The starting design is a 63-residue minibinder that lays two helices against the Bacteroidota protein TsaE, a tRNA threonylcarbamoyladenosine biosynthesis protein.

Target sequence: MKIIPIASLRDIDQAAESFLEAMGEARVIAFSGEMGAGKTTFIQAICRKMGVTAEVNSPTFSLVNQYFTPEGHSIFHFDLYRIEDPAELFDMGYEEYFFSGEYCFIEWPEKASHLIPDEALRVEIVVAENESREIQFQPTVSTKN

Starting binder: PSDFYSPEEAEELFAFFRWAVAVVRRYRGEEAVRRYRRRFRDAYRAGLSLEEVQRDFERFLRQ

This is the structural model for those sequences.
Amino acid sequence: MKIIPIASLRDIDQAAESFLEAMGEARVIAFSGEMGAGKTTFIQAICRKMGVTAEVNSPTFSLVNQYFTPEGHSIFHFDLYRIEDPAELFDMGYEEYFFSGEYCFIEWPEKASHLIPDEALRVEIVVAENESREIQFQPTVSTKN
Amino acid sequence: PSDFYSPEEAEELFAFFRWAVAVVRRYRGEEAVRRYRRRFRDAYRAGLSLEEVQRDFERFLRQ
Repeated sequence: MKIIPIASLRDIDQAAESFLEAMGEARVIAFSGEMGAGKTTFIQAICRKMGVTAEVNSPTFSLVNQYFTPEGHSIFHFDLYRIEDPAELFDMGYEEYFFSGEYCFIEWPEKASHLIPDEALRVEIVVAENESREIQFQPTVSTKN
Repeated sequence: PSDFYSPEEAEELFAFFRWAVAVVRRYRGEEAVRRYRRRFRDAYRAGLSLEEVQRDFERFLRQ
């Protein structure tokens, strides 16, 4: 279990940098957390640290947004909040995203838990009593880097 | 709704779907992939068994 604390919003960029180091080779990241826990805000910080200059917003109605890093890597940002039926993801070609090897940041993964790859990094954003946040996950072990 | 399937059955169906899409793309191209995604969606919503979905895929490839 890895825990990255976020004491306040001013700490979020450092937390995002720490997360990027800790996630290693993971590309599909499933972000769980209650409404208002800061999933989108943390994803915005991650994207900033990756060099994304485009506006990062939750794609709640469009299901997926795409951003690009300066190196030309794609980041697919999903918000599954409004999904009522996993079959909605078949039409949009979810397999082309989740199994592409590109970054996929998924909000509300529990709405389509069967479709989330087994190798996805599962992350929980927890709100503490003092309104600070913790980013909790089990990092994949890398012995080569 | 996914009330027709246990978690294990759903995982098998989705693994088959991903494999089938790869086959369709390889031999028939992206237009056929879009058609097959819709066909699989309809089969999933109808609660077809994995065996029925596999037979439907074979019929799809013959067209």

Every structure here is a prediction, and every outcome is calculated from the modelled interface rather than measured.

The target site has a hydrophobic patch around F90, bordered by the acidic residues D85, D91, E95 and E96. Binder F14 and F17 from helix 1 and F40 and Y44 from helix 2 gather around F90. Binder arginines pair with the acids: R25 with E96, R37 with E95 and E96, R41 with D91, and R45 with D85. Binder R18 rests against target E95 and F99, and binder P7 against target H114. Throughout, residues numbered above 63 belong to the target, and the others named belong to the binder. Each design is made from the best one so far, called the baseline, and compared with it.

## Design 1: P7→R

P7→R ranks about level with the starting design. The proline, early in helix 1, lies against target H114, and the arginine does the same without finding a charged partner. Binder E11 also ends up near target D118, bringing like charges together. With no useful new contact apparent, the baseline keeps P7.

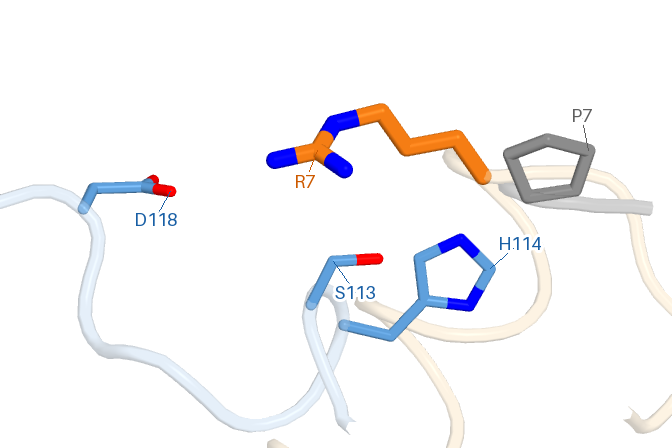
P7→R beside target S113, H114 and D118, with the old side chain in gray, the new one in orange and target residues in blue. Here and below, any dashes link polar atoms that lie close in one sampled model; the text counts only contacts that most of the models share.

## Design 2: A10→R

With A10→R, the ranking hardly moves. The alanine in helix 1 only grazes target H114, whereas the longer arginine lies against it and forms a hydrogen bond. An exposed hydrogen bond competes with water and restricts a flexible side chain, which may be why it adds so little. The mutation is not kept.

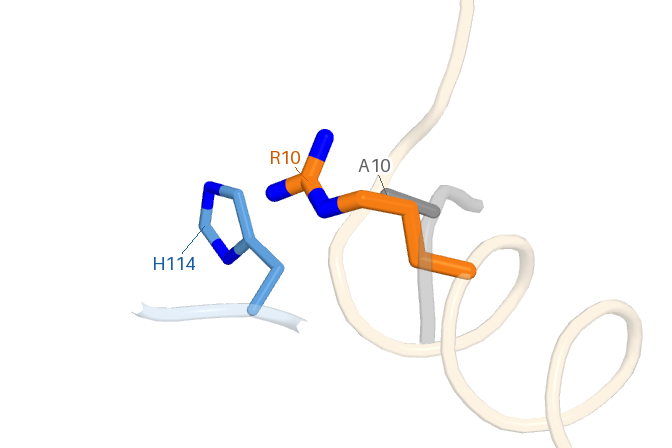
A10→R shown with target H114.

## Design 3: R18→M

R18→M is disfavored by the calculation. In the baseline, this helix 1 arginine lies along target E95 and F99; with methionine, the binder cannot be placed reliably. Methionine offers similar length but no charge, so a positive group near the acidic surface may matter even without a salt bridge. R18 stays.

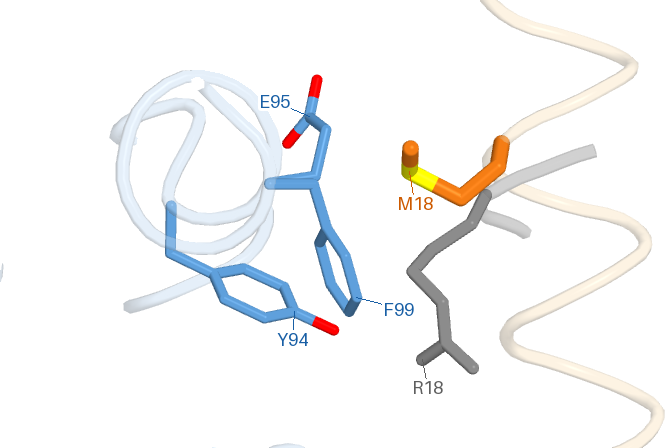
R18→M with target Y94, E95 and F99.

## Design 4: F14→V

F14→V ranks far higher and becomes the baseline. The phenylalanine in helix 1 reaches target F90, H114 and L115, while the valine touches only F90. Other packing disappears too: binder F17 against Y94, R41 against F90, and R45 against A87. Binder E11 again sits near the like-charged D118.

These contacts do not explain the gain. One possibility is that the large ring crowds the interface and a compact hydrophobic side chain lets the helices settle more comfortably.

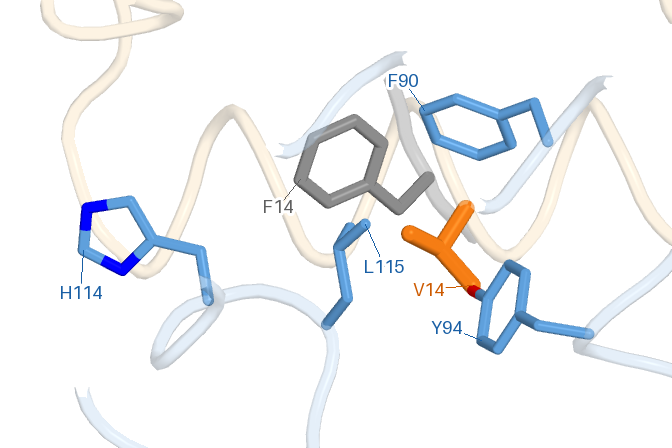
F14→V among target F90, Y94, H114 and L115.

## Design 5: S2→R/R18→D/R38→G/Y44→I

The calculation strongly disfavors S2→R/R18→D/R38→G/Y44→I. In the binder's opening loop, R2 loses the hydrogen bond that serine makes to target D85. D18 trades packing on F99 for a hydrogen bond to Y94, and I44 keeps A87 but no longer reaches F90. Position 38 only brushes D91 either way. Helix 1 gains some packing elsewhere, though P7 leaves H114.

An acid facing an acidic surface, a glycine within helix 2 and thinner cover over F90 are all plausible costs, but they cannot be separated here. None of the mutations is retained.

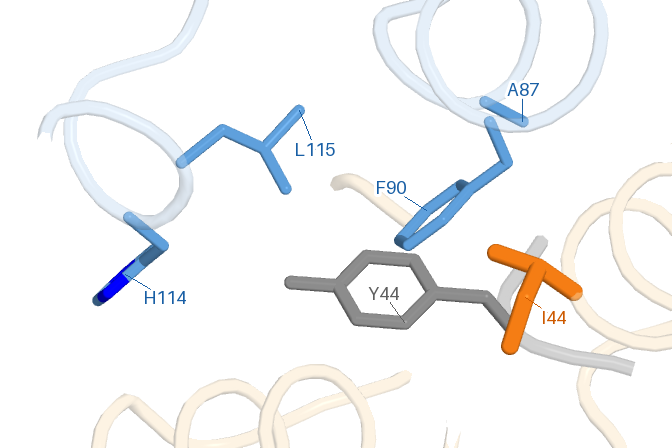
Y44→I with target A87, F90, H114 and L115.

## Design 6: Y5→M

Y5→M is neither favored nor disfavored. The loop tyrosine has a backbone hydrogen bond with target H114, and the methionine makes no lasting contact. Binder P7 also leaves H114, while F17 regains target Y94. These changes may offset one another or simply be minor, and the baseline keeps Y5.

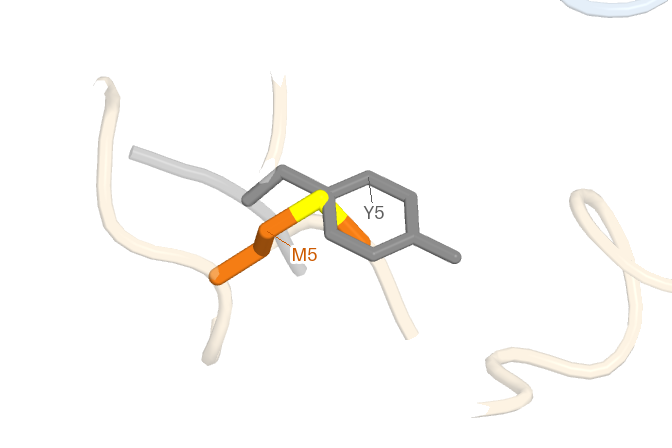
Y5→M, with no target residue near enough to draw.

## Design 7: R41→I

R41→I ranks far lower than the baseline. From helix 2, the arginine packs against target A87 and D91 and forms a salt bridge with D91. Isoleucine is short, branched and uncharged, and the prediction no longer settles on a dependable complex. Loss of the charge pair is a likely cause, and R41 remains.

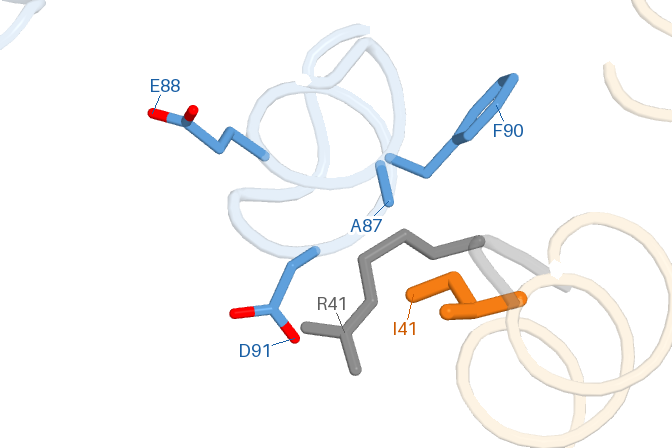
R41→I near target A87, E88, F90 and D91.

## Design 8: F17→L

The calculation favors F17→L, which joins V14 in the baseline. Leucine holds the same contacts from helix 1, with target F90 and E95, so the aromatic ring appears dispensable. Binder R37 now packs against E96, while A10 loses its packing on H114. As at position 14, a smaller hydrophobic side chain may fit better beside F90, here perhaps letting R37 sit closer to its acidic partner.

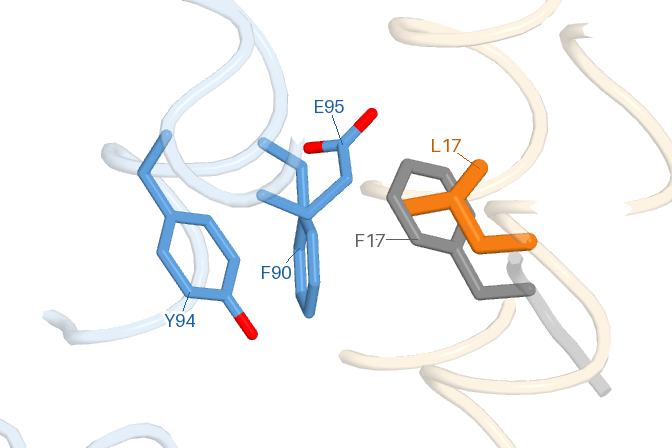
F17→L with target F90, Y94 and E95.

## Design 9: R26→E

Reversing a charge with R26→E leaves the ranking essentially unchanged. Neither side chain at this helix 1 position makes sustained contact with the target, which probably explains the tolerance. A hydrogen bond from binder D3 to target H114 drops out at no evident cost. The baseline stays as it is.

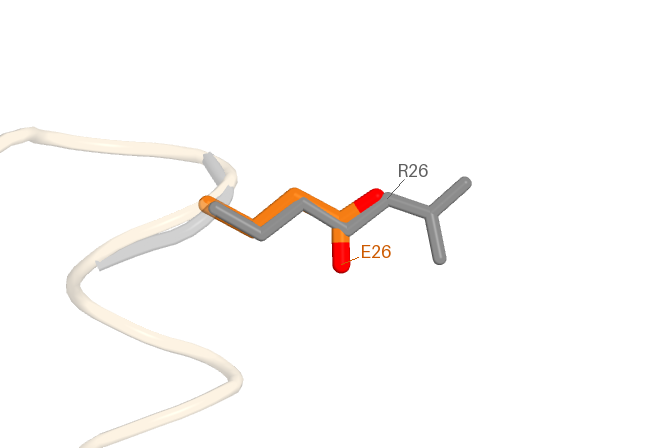
R26→E, with no target residue within drawing range.

## Design 10: P1→L/V21→K/R37→E/R41→W

P1→L/V21→K/R37→E/R41→W falls far down the ranking and is discarded. The variant has no trustworthy placement, leaving only the old contacts to reason from. P1 and V21 merely skim the target, whereas R37 forms salt bridges with E95 and E96, and R41 with D91. Glutamate at 37 would face its own charge, and tryptophan at 41 would replace a charge pair with bulk. These are the likeliest culprits, though this design isolates neither.

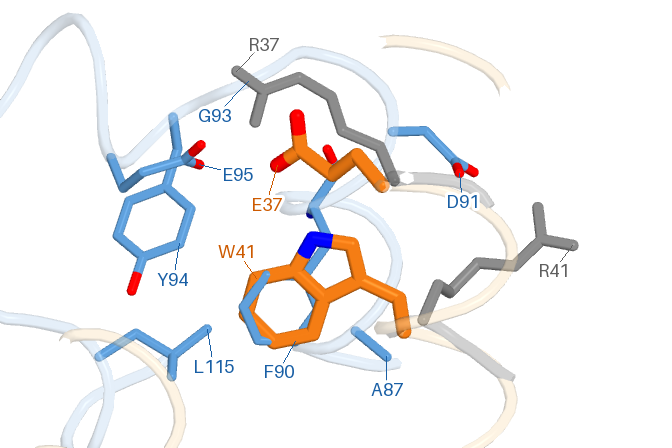
R37→E/R41→W laid onto the earlier design's pose, with target A87, F90, D91, G93, Y94, E95 and L115.

## Design 11: R37→F

On its own, R37→F is strongly disfavored. The arginine extends from helix 2 across target F90 and G93 to pair with E95 and E96. Phenylalanine could in principle pack against F90, but it offers the glutamates no opposite charge, and the binder's position becomes uncertain. This suggests that hydrophobic contact is not enough here. The baseline keeps R37.

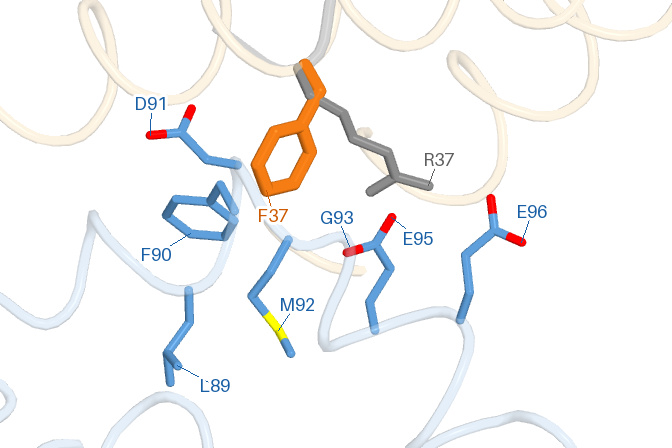
R37→F placed on the earlier design's pose, near target F90, D91, G93, E95 and E96.

## Design 12: V24→L

V24→L comes out about even with the baseline. Leucine generally suits a helix better than valine does, but neither residue engages the target steadily from this part of helix 1. The interface has little to gain, and the mutation is not adopted from this design.

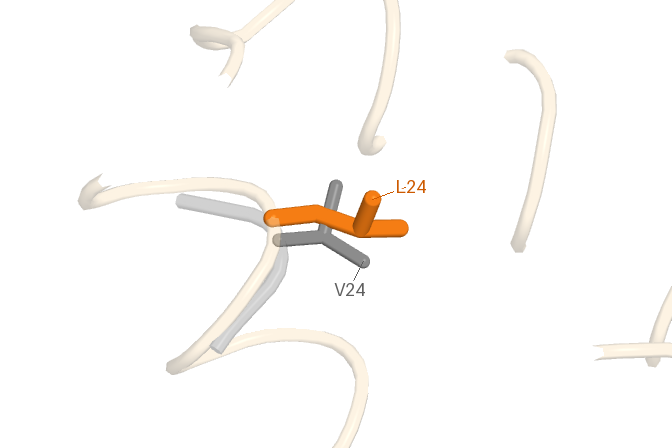
V24→L, with no target residue close enough to appear.

## Design 13: D3→G/Y5→F/R18→L/R37→F

D3→G/Y5→F/R18→L/R37→F ranks much lower and is dropped. In the baseline, D3 and Y5 hydrogen-bond with target H114, R18 lies on E95 and F99, and R37 pairs with E95 and E96. The variant yields no reliable arrangement to compare. R37→F alone causes a large fall on this same baseline and could account for the result, so little can be learned about the loop mutations.

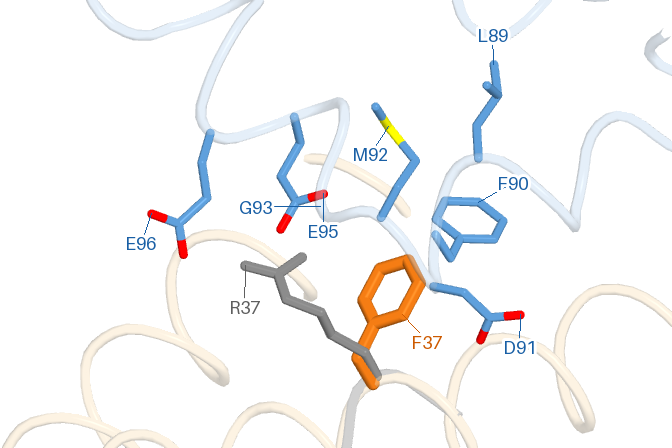
R37→F in this variant, overlaid on the earlier design's pose with target F90, D91, G93, E95 and E96.

## Design 14: P7→R/E11→K/E12→R/V24→L

P7→R/E11→K/E12→R/V24→L ranks higher, and all four mutations enter the baseline. K11 replaces an acid near target D118 with a side chain that packs against it and forms a salt bridge. R7 keeps the H114 contact, also pairs with D118, and hydrogen-bonds to the backbone of target S113 and I116. R12 and L24 make no steady contact. Elsewhere, R37 gains a hydrogen bond to the F90 backbone and D3 loses its bond to H114.

Some like charges now sit close together, R7 by target R122 and E8 by D118. Even so, better charge matching around D118 is a reasonable explanation. P7→R and V24→L are each neutral alone on earlier baselines, so R7 may help only once the acid at 11 is gone, but no single mutation can be credited.

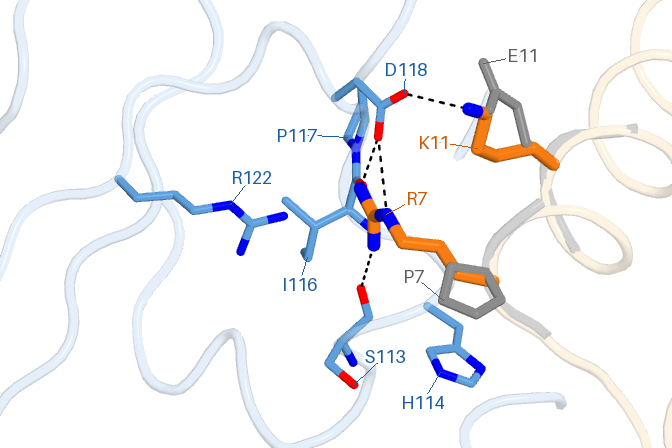
P7→R/E11→K with target S113, H114, I116, P117, D118 and R122.

## Design 15: R7→Q/A10→E/F40→M/R45→L

R7→Q/A10→E/F40→M/R45→L is heavily disfavored by the calculation. It removes the positive charges that pair with target D118 and D85, replaces a ring lying against F90, and adds an acid where alanine grazes H114. No convincing complex emerges. The shift toward negative charge probably suits this acidic site poorly, although altered packing could matter as well. The baseline is unchanged.

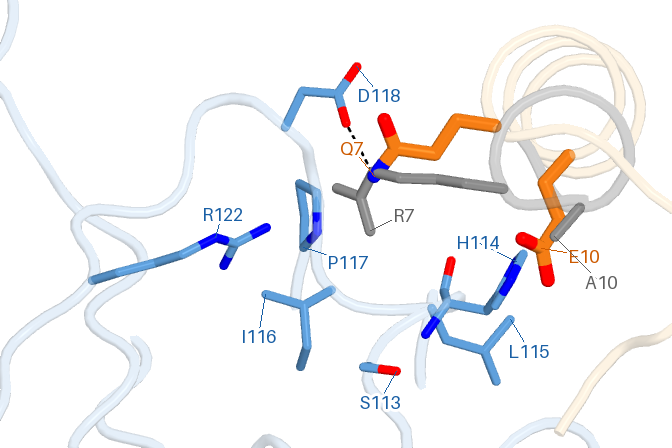
R7→Q/A10→E beside the target stretch from S113 to D118, and R122.

## Design 16: R37→L

R37→L sends the design far lower in the ranking. In this baseline, the arginine hydrogen-bonds to the target F90 backbone, packs along F90, D91, G93 and E96, and pairs with E95 and E96. Leucine cannot supply those polar interactions, and the binder loses its well-defined placement. Together with the phenylalanine result, this points to a need for arginine's reach and charge. R37 is retained.

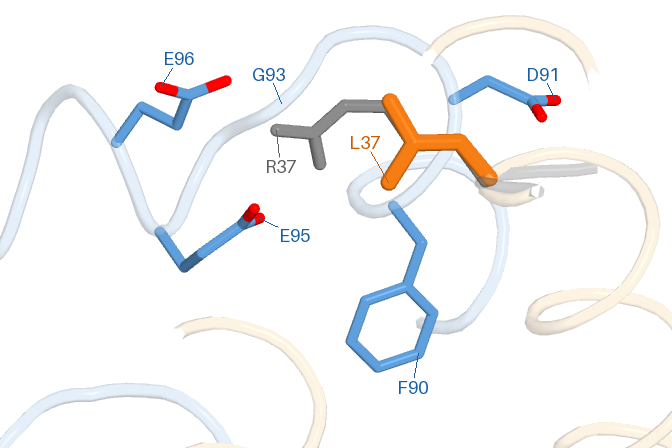
R37→L superimposed on the earlier design's pose, with target F90, D91, G93, E95 and E96.

## Design 17: F40→E

F40→E ranks far below the baseline and is not kept. The phenylalanine in helix 2 contacts only target F90, yet with glutamate the model cannot dock the binder with any certainty. Burying a carboxylate against an aromatic face is costly, and the surrounding acids may repel it too. The mutation could also disturb packing between the binder's own helices.

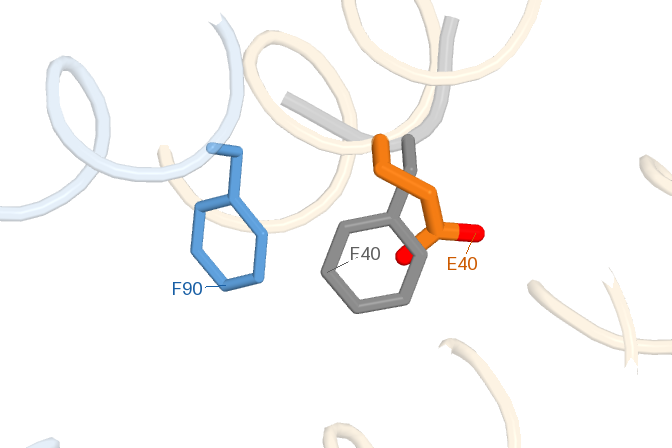
F40→E next to target F90.

## Design 18: Y5→N/S6→H/R7→H/Y44→L

The calculation disfavors Y5→N/S6→H/R7→H/Y44→L by a wide margin, so the baseline stands. Before the mutations, Y5 has a backbone hydrogen bond with target H114, S6 brushes that residue, R7 reaches D118 and the nearby backbone, and Y44 lies against F90. Afterward, the binder's placement is too uncertain to read. Histidine at 7 is shorter and mostly neutral, and leucine at 44 may cover F90 less well, but their separate effects are unknown.

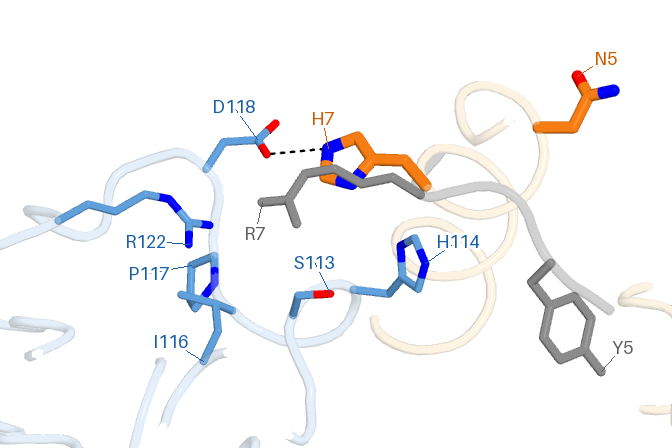
Y5→N/R7→H with target S113, H114, I116, P117, D118 and R122.

## The best design and what the target wants

Design 14 is the best overall and ranks far higher than the start. It carries P7→R/E11→K/E12→R/F14→V/F17→L/V24→L, and its interface is predicted with confidence.

Final binder: PSDFYSREEAKRLVAFLRWAVAVLRRYRGEEAVRRYRRRFRDAYRAGLSLEEVQRDFERFLRQ

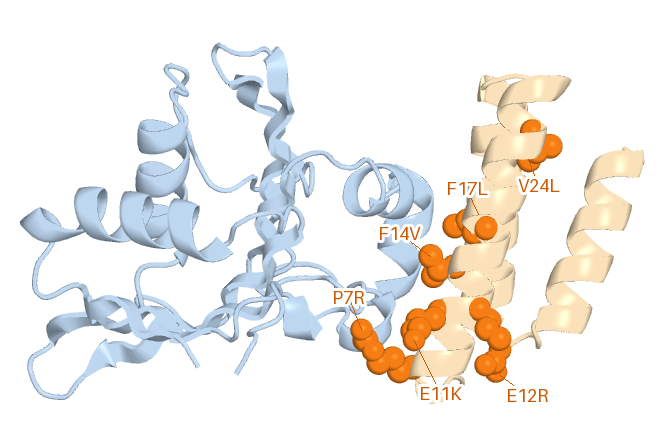
The whole final complex, with the target in pale blue, the binder in pale orange and side chains that differ from the start as orange spheres.

The predictions favor a hydrophobic cup around target F90, with compact side chains on helix 1 (V14 and L17) opposite the aromatics of helix 2 (F40 and Y44). Valine at 14 and leucine at 17 each outrank phenylalanine as single mutations. The case for tyrosine at 44 is weaker, since it changes only alongside other residues.

Around that cup, they favor long, positively charged side chains. The clearest cases are R37, facing target E95 and E96, and R41, facing D91, followed by R18 along E95 and F99. R7 and K11 toward D118 are supported as part of a group. R25 and R45 make further modelled salt bridges, to E96 and D85, though neither is tested alone.

The calculation argues against hydrophobic replacements for the arginines at 18, 37 and 41, bulky rings at 14 and 17, and an acid at 40. Acids aimed at the target's acidic border also look unfavorable, on the evidence of combined mutations. The single changes at 24 and 26, off the interface, make little predicted difference.